Researcher: Which surface does this nanobody cover on its target, a PucR family transcriptional regulator from Tractidigestivibacter sp.?

Target: MVRGYEDMIPHLMLYAMRDTPAARSATSALFSGIERYDESHGTDLMGMLRVYLQENANVSATAARLYMHRNTLTYRLKKVEELAPIDLSSADGRFKAMMGLYLLDLGNHREA

Starting nanobody: EVQLVESGGGLVQAGGSLRLSCVASGITIEGDYMAWYRQPPGNERDWVATIYGGKTRYADSVKGRFTVSRDNAKNTLYLQMNSLEPEDTATYYCWDVSNNIWGQGTLVTVSS

Structure prediction before any mutation:
């Protein structure tokens, strides 16, 4: 299946902001604590967060996709909230995190 | 149709090396959040390595021995595994986390 136009709408909305100093500053503010933890502890909390948001904050669905025990997932989600200025219990917090991930995606799909 | 197909697994002696390949079709993986996971016999699937943008991350158990890389021209993700140990025995899975697509896995058996 080829990626459709609808799947690209968030990226199109944020395109002008890609790889700007403002975008890099915002994504650093959101994710640097998590990334630092992942590097020093040999974990992938960033990947876990991405899946959690893709699954609309459904703990059971996320645990199944990650092949992870539900209790482990719950513990790690609390760790994410300790490490980042992200409130995963609120729609606003999840929206900020999703926007940050889209901005990271845009920075990684650079055009010549 | 969209799929990831791993290859390169097999039986290898401890201290040996293998290179795993993950060929993507139906999507372009350039810029995607890509990961390798592994599932040892009788255990849960566990994170091994991630590549995203110019950054790579590794689980502590493989750091310094494994290298993840991506060849955009071949639409292929690689995992170079050196200094293999019996504890590295597992089925290895490629995962496009951005698009939520898993490969079917390739078995690596490391004998002493």
């Amino acid at each position: 299946m080829v990626r459709g136009y609808e799947d690209m709408i968030p990226h199109l909305m944020l395109y002008a902001m890609r790889d700007t100093p403002a975008a890099r500053s915002a994504t650093s503010a959101l994710f640097s604590g998590i990334e630092r933890y992942d590097e020093s502890h040999g974990t992938d909390l960033m990947g876990m967060l991405r899946v959690y948001l893709q699954e609309n904050a459904n703990v059971s669905a996320t645990a199944a996709r990650l092949y992870m025990h539900r209790n482990t997932l719950t513990y790690r989600l609390k760790k994410v909230e300790e490490l980042a200025p992200i409130d995963l219990s609120s729609a606003d917090g999840r929206f900020k995190a999703m926007m940050g991930l889209y901005l990271l995606d845009l920075g990684n799909h650079r055009e010549a | 149709e969209v799929q990831l197909v791993e290859s390169g697994g097999g039986l290898v002696q401890a201290g040996g090396s293998l290179r795993l390949s993950c060929v993507a079709s139906g999507i372009t993986i350039e810029g995607d959040y890509m990961a390798w996971y592994r599932q040892p016999p009788g255990n849960e699937r566990d994170w091994v390595a991630t590549i995203y943008g110019g950054k790579t991350r590794y689980a502590d158990s493989v750091k310094g021995r494994f290298t993840v890389s991506r060849d955009n021209a071949k639409n292929t993700l690689y995992l170079q595994m050196n200094s293999l140990e019996p504890e590295d025995t597992a089925t290895y899975y490629c995962w496009d986390v951005s698009n939520n697509i898993w490969g079917q896995g390739t078995l690596v058996t490391v004998s002493s």

Modeller: A largely helical patch, stretching from acidic E35 and D44 past R50 to Y67, and taking in L104 to H109. Numbering is sequential along each chain, not by an antibody scheme. All structures and binding effects here are computed, not measured.

Researcher: The first candidate is K55N+V97W. In the binder's CDR2, K55 forms a salt bridge with target E35; in CDR3, V97's backbone hydrogen-bonds to target Q54. Can it out-bind the starting design, our reference?

Modeller: No, it is predicted to fall short, with no reliable pose. Losing the charge pair or adding bulk could be responsible.

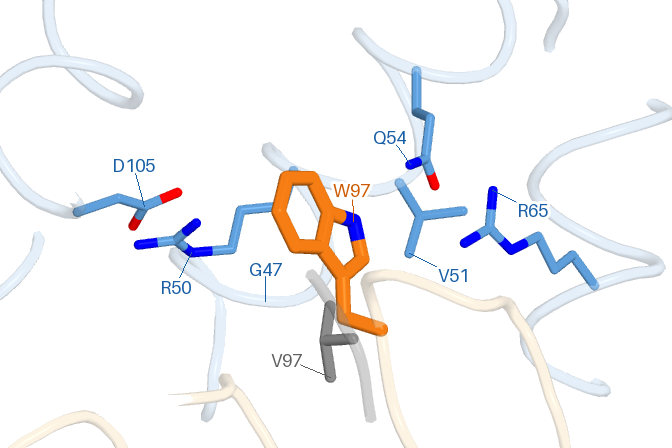
V97W near target R50, V51 and Q54, with the old side chain gray, the new orange and target residues blue. Each close-up shows one of several predicted models, with close polar atoms joined by dashes; the discussion ignores those that don't recur across predictions.

Researcher: G31Y+V97W pairs that tryptophan with a change at CDR1's G31, which grazes target N108 and H109. What is the expected effect?

Modeller: Expected to diminish binding, and the pose is uncertain. Tryptophan is the shared suspect, but neither candidate isolates it.

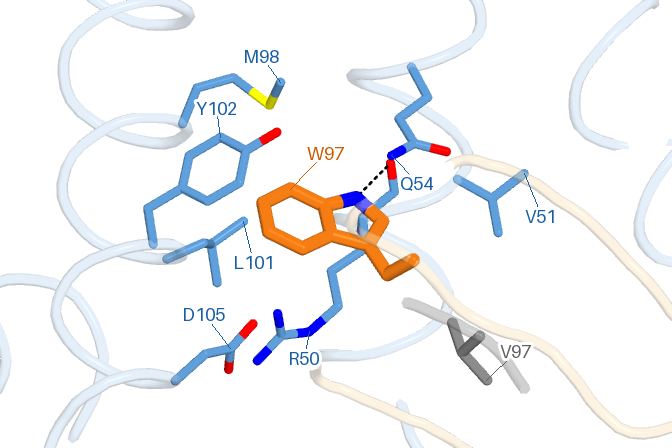
V97W near target R50, Q54, L101 and Y102.

Researcher: CDR2's Y52 hydrogen-bonds to target R50, D105, N108 and the L104 and D105 backbones, and rests against L104 and N108. Verdict on Y52E?

Modeller: Detrimental, by prediction. No dependable pose emerges, but glutamate plausibly sacrifices ring packing and is repelled by target D105.

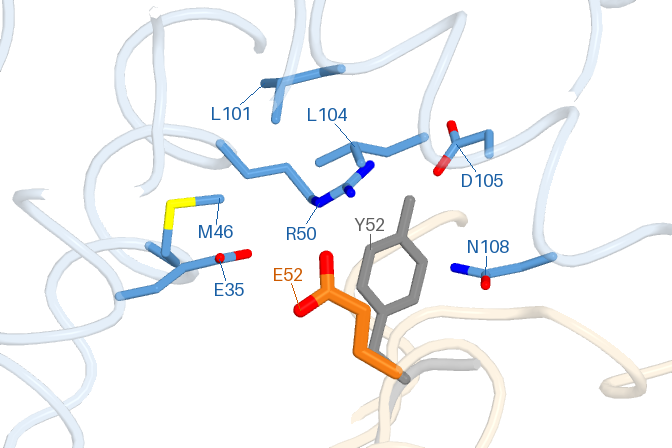
Y52E overlaid on the earlier pose, near target R50, L104, D105 and N108.

Researcher: CDR3's S98 lightly brushes target R50 and Q54. Does S98Y bind more tightly than the reference?

Modeller: No, less tightly, as modelled. Its placement is unresolved; the ring may be too large here.

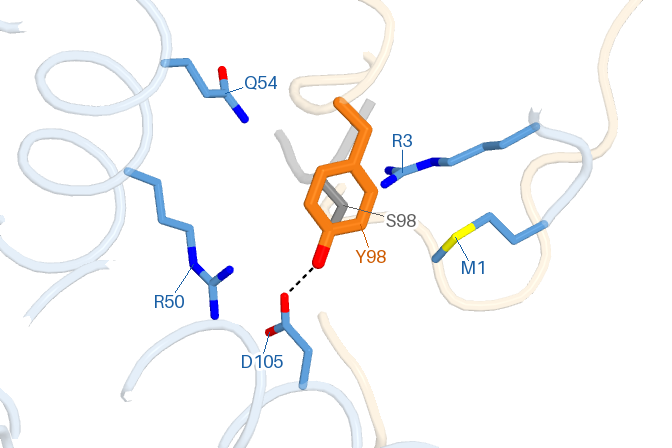
S98Y near target R3, R50, Q54 and D105.

Researcher: V97D alters the valine whose backbone bonds to target Q54. Tighter, looser or the same?

Modeller: Predicted looser, without a trustworthy pose. A backbone bond needs no particular side chain, so the cost may lie in partly burying a charge.

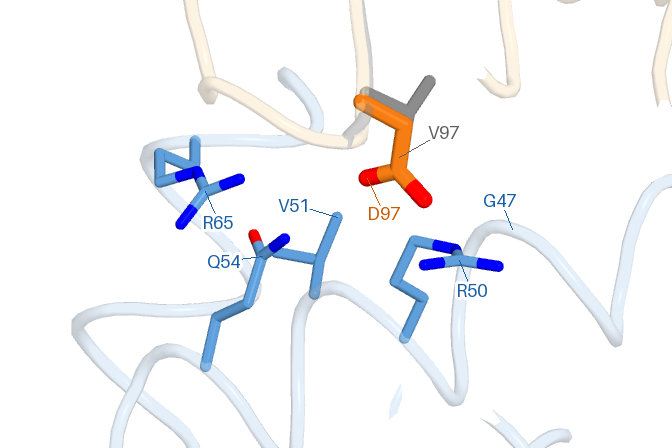
V97D overlaid on the earlier pose, near target R50, V51 and Q54.

Researcher: CDR1's Y33 hydrogen-bonds to target D44 and the G47 backbone, lying against G47 and R50. CDR2's Y58 just reaches target G42. Can Y33M+Y58N out-bind the reference?

Modeller: No, its computed binding is weaker and its pose unclear. Methionine cannot replace tyrosine's hydroxyl, a likely cost, though Y58N may contribute.

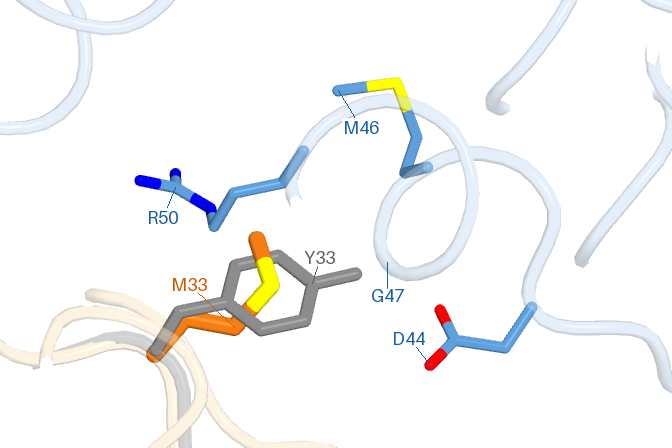
Y33M overlaid on the earlier pose, near target D44, G47 and R50.

Researcher: Binder G31 skims target N108 and H109, and CDR2's R57 has only faint contact with target E35 and E39. What should G31F+R57K do?

Modeller: It is expected to diminish binding. With no settled pose, the contacts cannot say which change matters.

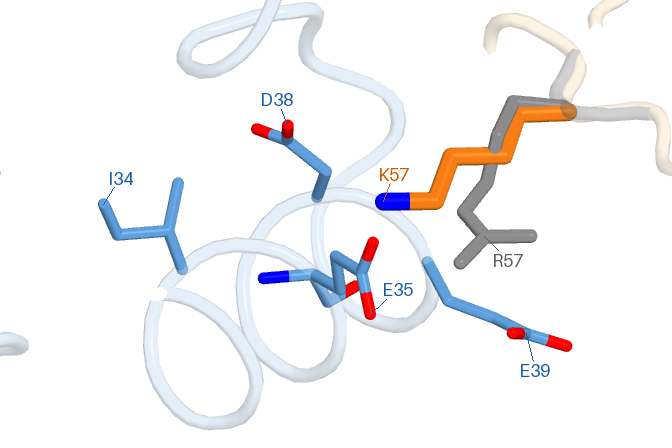
R57K overlaid on the earlier pose, near target E35, D38 and E39.

Researcher: Verdict on Y58R, replacing the tyrosine that grazes target G42?

Modeller: Predicted beneficial, and it becomes the reference. R58 also only grazes G42, but neighbouring R57 gains a hydrogen bond to the backbone of target E35. The benefit may be indirect, or reflect added positive charge near an acidic stretch.

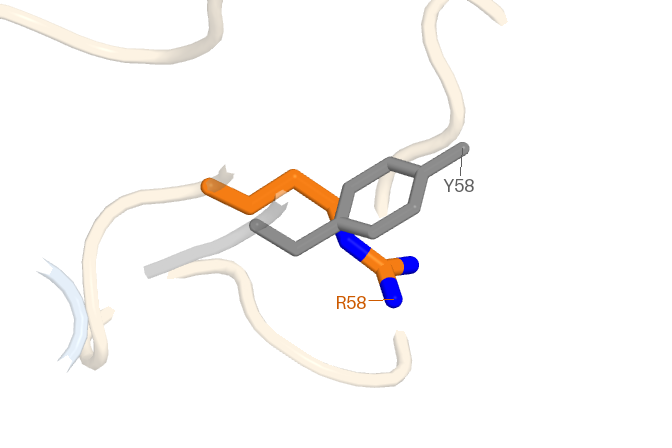
Y58R, with no target residue close enough to draw.

Researcher: R58Y+S98P restores that tyrosine beside target G42 and replaces S98, whose backbone now hydrogen-bonds to target R3. Does it bind more tightly than the reference?

Modeller: No, far less tightly in the prediction, with no credible pose. It undoes the previous gain, and proline may also distort CDR3.

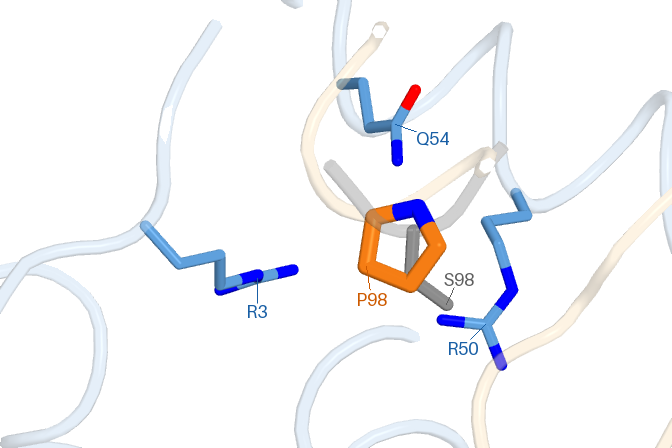
S98P overlaid on the earlier pose, near target R3, R50 and Q54.

Researcher: K55R+S98N changes the lysine paired with target E35 and the serine bonded to target R3. Tighter, looser or the same?

Modeller: Tighter, as computed, so both join Y58R in the reference. R55 keeps the salt bridge and also presses against E35, while N98 hydrogen-bonds to target D105. Binder Y52 loses its bond to target N108. The new contacts plausibly outweigh that loss, but neither change can be credited alone.

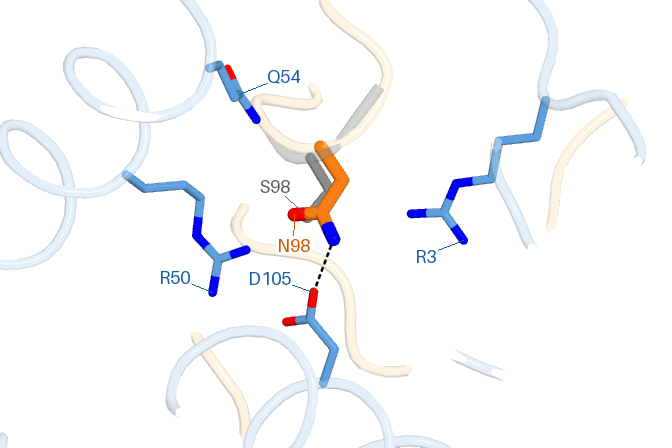
S98N near target R3, R50, Q54 and D105.

Researcher: Binder G31 now brushes target D105, N108 and H109. Binder Y52 hydrogen-bonds to target R50 and D105, including the latter's backbone, and leans on R50 and L104. Can G31S+Y52H out-bind the reference?

Modeller: Yes, it is predicted to, and both changes carry forward. S31 sits against H109. H52 keeps the L104 packing and hydrogen-bonds to D105 and N108, giving up R50. A compact polar ring may suit this site, though serine could equally supply the gain.

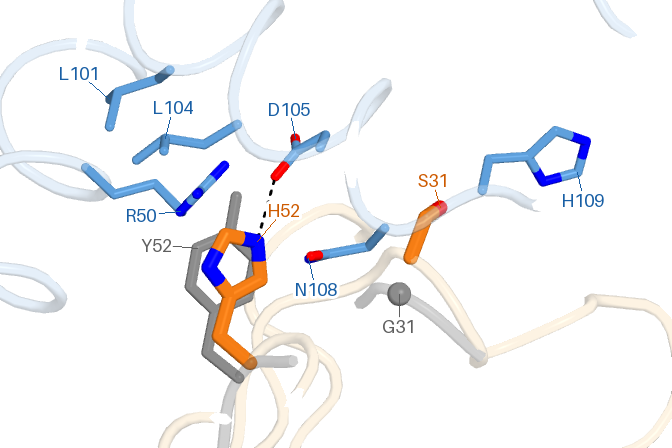
G31S+Y52H near target L104, D105, N108 and H109.

Researcher: Binder Y33 still bonds to target D44 and the G47 backbone, and now nestles against D44, M46, G47 and R50. What is the expected effect of Y33V?

Modeller: Expected to diminish binding greatly. The pose is undetermined, but this lone change shows that tyrosine matters, probably because valine lacks both its reach and its hydroxyl.

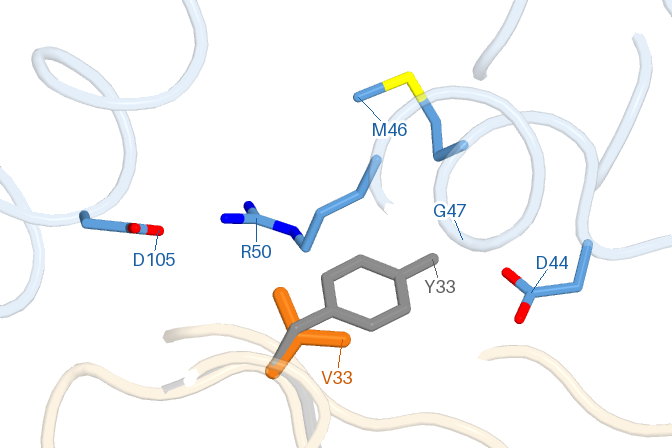
Y33V overlaid on the earlier pose, near target D44, M46, G47 and R50.

Researcher: CDR1's E30 makes only glancing contact with target N108. Verdict on E30S?

Modeller: Detrimental, as modelled. S30 just reaches target A112, and such marginal contacts do not explain the loss.

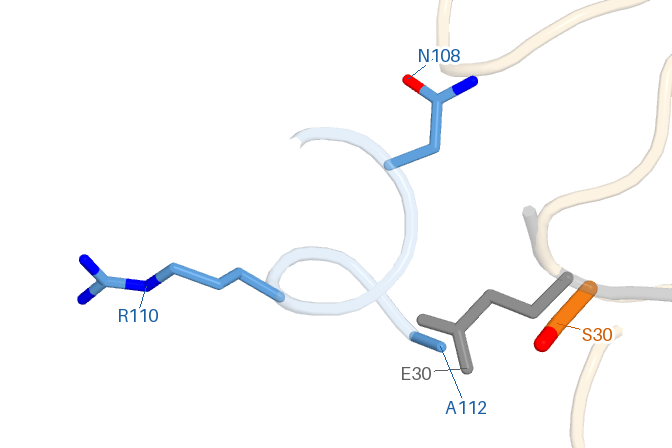
E30S near target N108, R110 and A112.

Researcher: E30K+Y33P replaces that glutamate near target N108 and the tyrosine bonded to target D44 and G47. Does it bind more tightly than the reference?

Modeller: No, predicted binding is far weaker, with no convincing placement. Proline removes the aromatic ring and hydroxyl and may bend CDR1; the charge reversal's share cannot be separated.

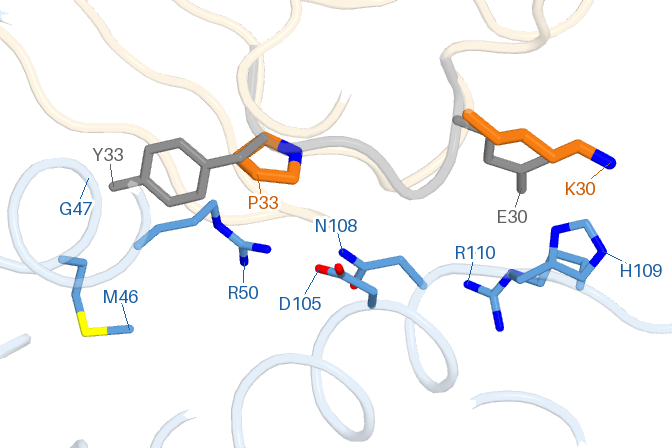
E30K+Y33P overlaid on the earlier pose, near target G47, R50, N108 and R110.

Researcher: And E30I, at the same glutamate grazing target N108: tighter, looser or the same?

Modeller: Much looser, by prediction. I30 makes no lasting target contact, while binder Y33 loses its hydrogen bond to target D44 and its packing against D44 and M46. Position 30 may influence how CDR1 presents Y33.

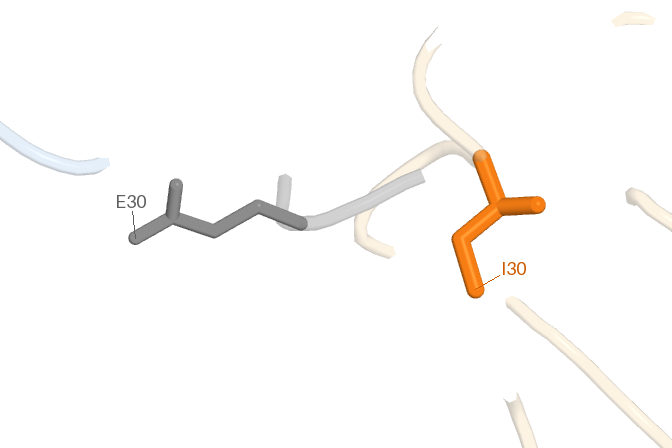
E30I, with the old binder overlaid on the new pose and no target residue close enough to draw.

Researcher: E30V+R58Y changes residues that skim target N108 and G42, respectively. Can it out-bind the reference?

Modeller: No, it is predicted to fall far short. V30 has no persistent contact, and Y58 brushes target G42 and T43. Binder Y33 stops packing against target D44 and M46, as does binder R55 against E35, and binder D32 approaches the like-charged target D105. Binder R57 gains packing against target D44 and N98 a bond to target Q54, apparently too little to compensate. Either change could drive this rearrangement.

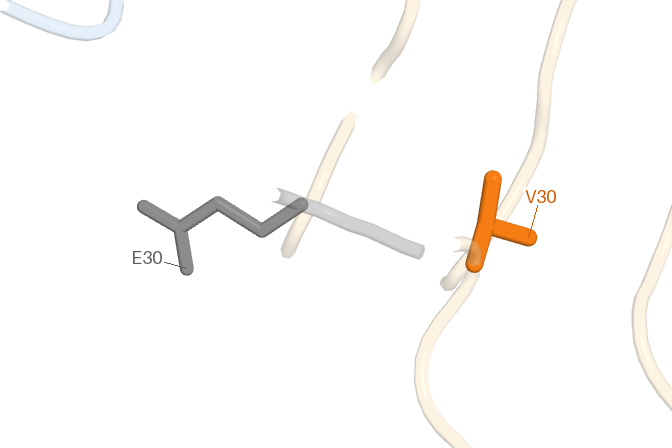
E30V, with the old binder overlaid on the new pose and no target residue close enough to draw.

Researcher: Which design is best overall?

Modeller: The one carrying G31S+Y52H+K55R+Y58R+S98N. Its predicted binding is far better than the starting design's, and its modelled interface is moderately confident.

Final nanobody: EVQLVESGGGLVQAGGSLRLSCVASGITIESDYMAWYRQPPGNERDWVATIHGGRTRRADSVKGRFTVSRDNAKNTLYLQMNSLEPEDTATYYCWDVNNNIWGQGTLVTVSS

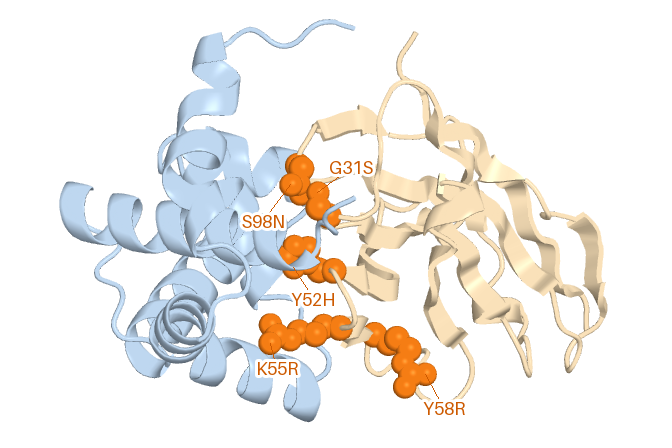
The final complex, with the target pale blue, the binder pale orange and side chains that differ from the start as orange spheres.

Researcher: What does this target want from a binder?

Modeller: The predictions favor tyrosine at binder position 33, bonding to target D44 and G47, and a hydrogen-bonding ring at 52, histidine in the best design, beside target L104, D105 and N108. They favor positive CDR2 side chains along the acidic stretch: R55 pairs with target E35, R57 with E39, and R58 helps despite minimal contact. Small polar S31 and N98 suit target H109 and D105, though each arrives with a partner change.

Other modelled contacts go untested by any change: binder W47 and T50 cover the target's G42 to D44 loop, while binder Y37, R45, W95, N100 and W102 cover target R65 to Y67.

The predictions also favor keeping binder V97, which lies against target R50 and bonds through its backbone to Q54, and keeping E30, however peripheral it looks. They argue against replacing Y33, putting acids at 52 or 97, or placing tyrosine at 98 or a hydrophobic residue at 30. Large aromatics at 31 or 97 and prolines at 33 or 98 also look unfavorable, though only paired changes support that.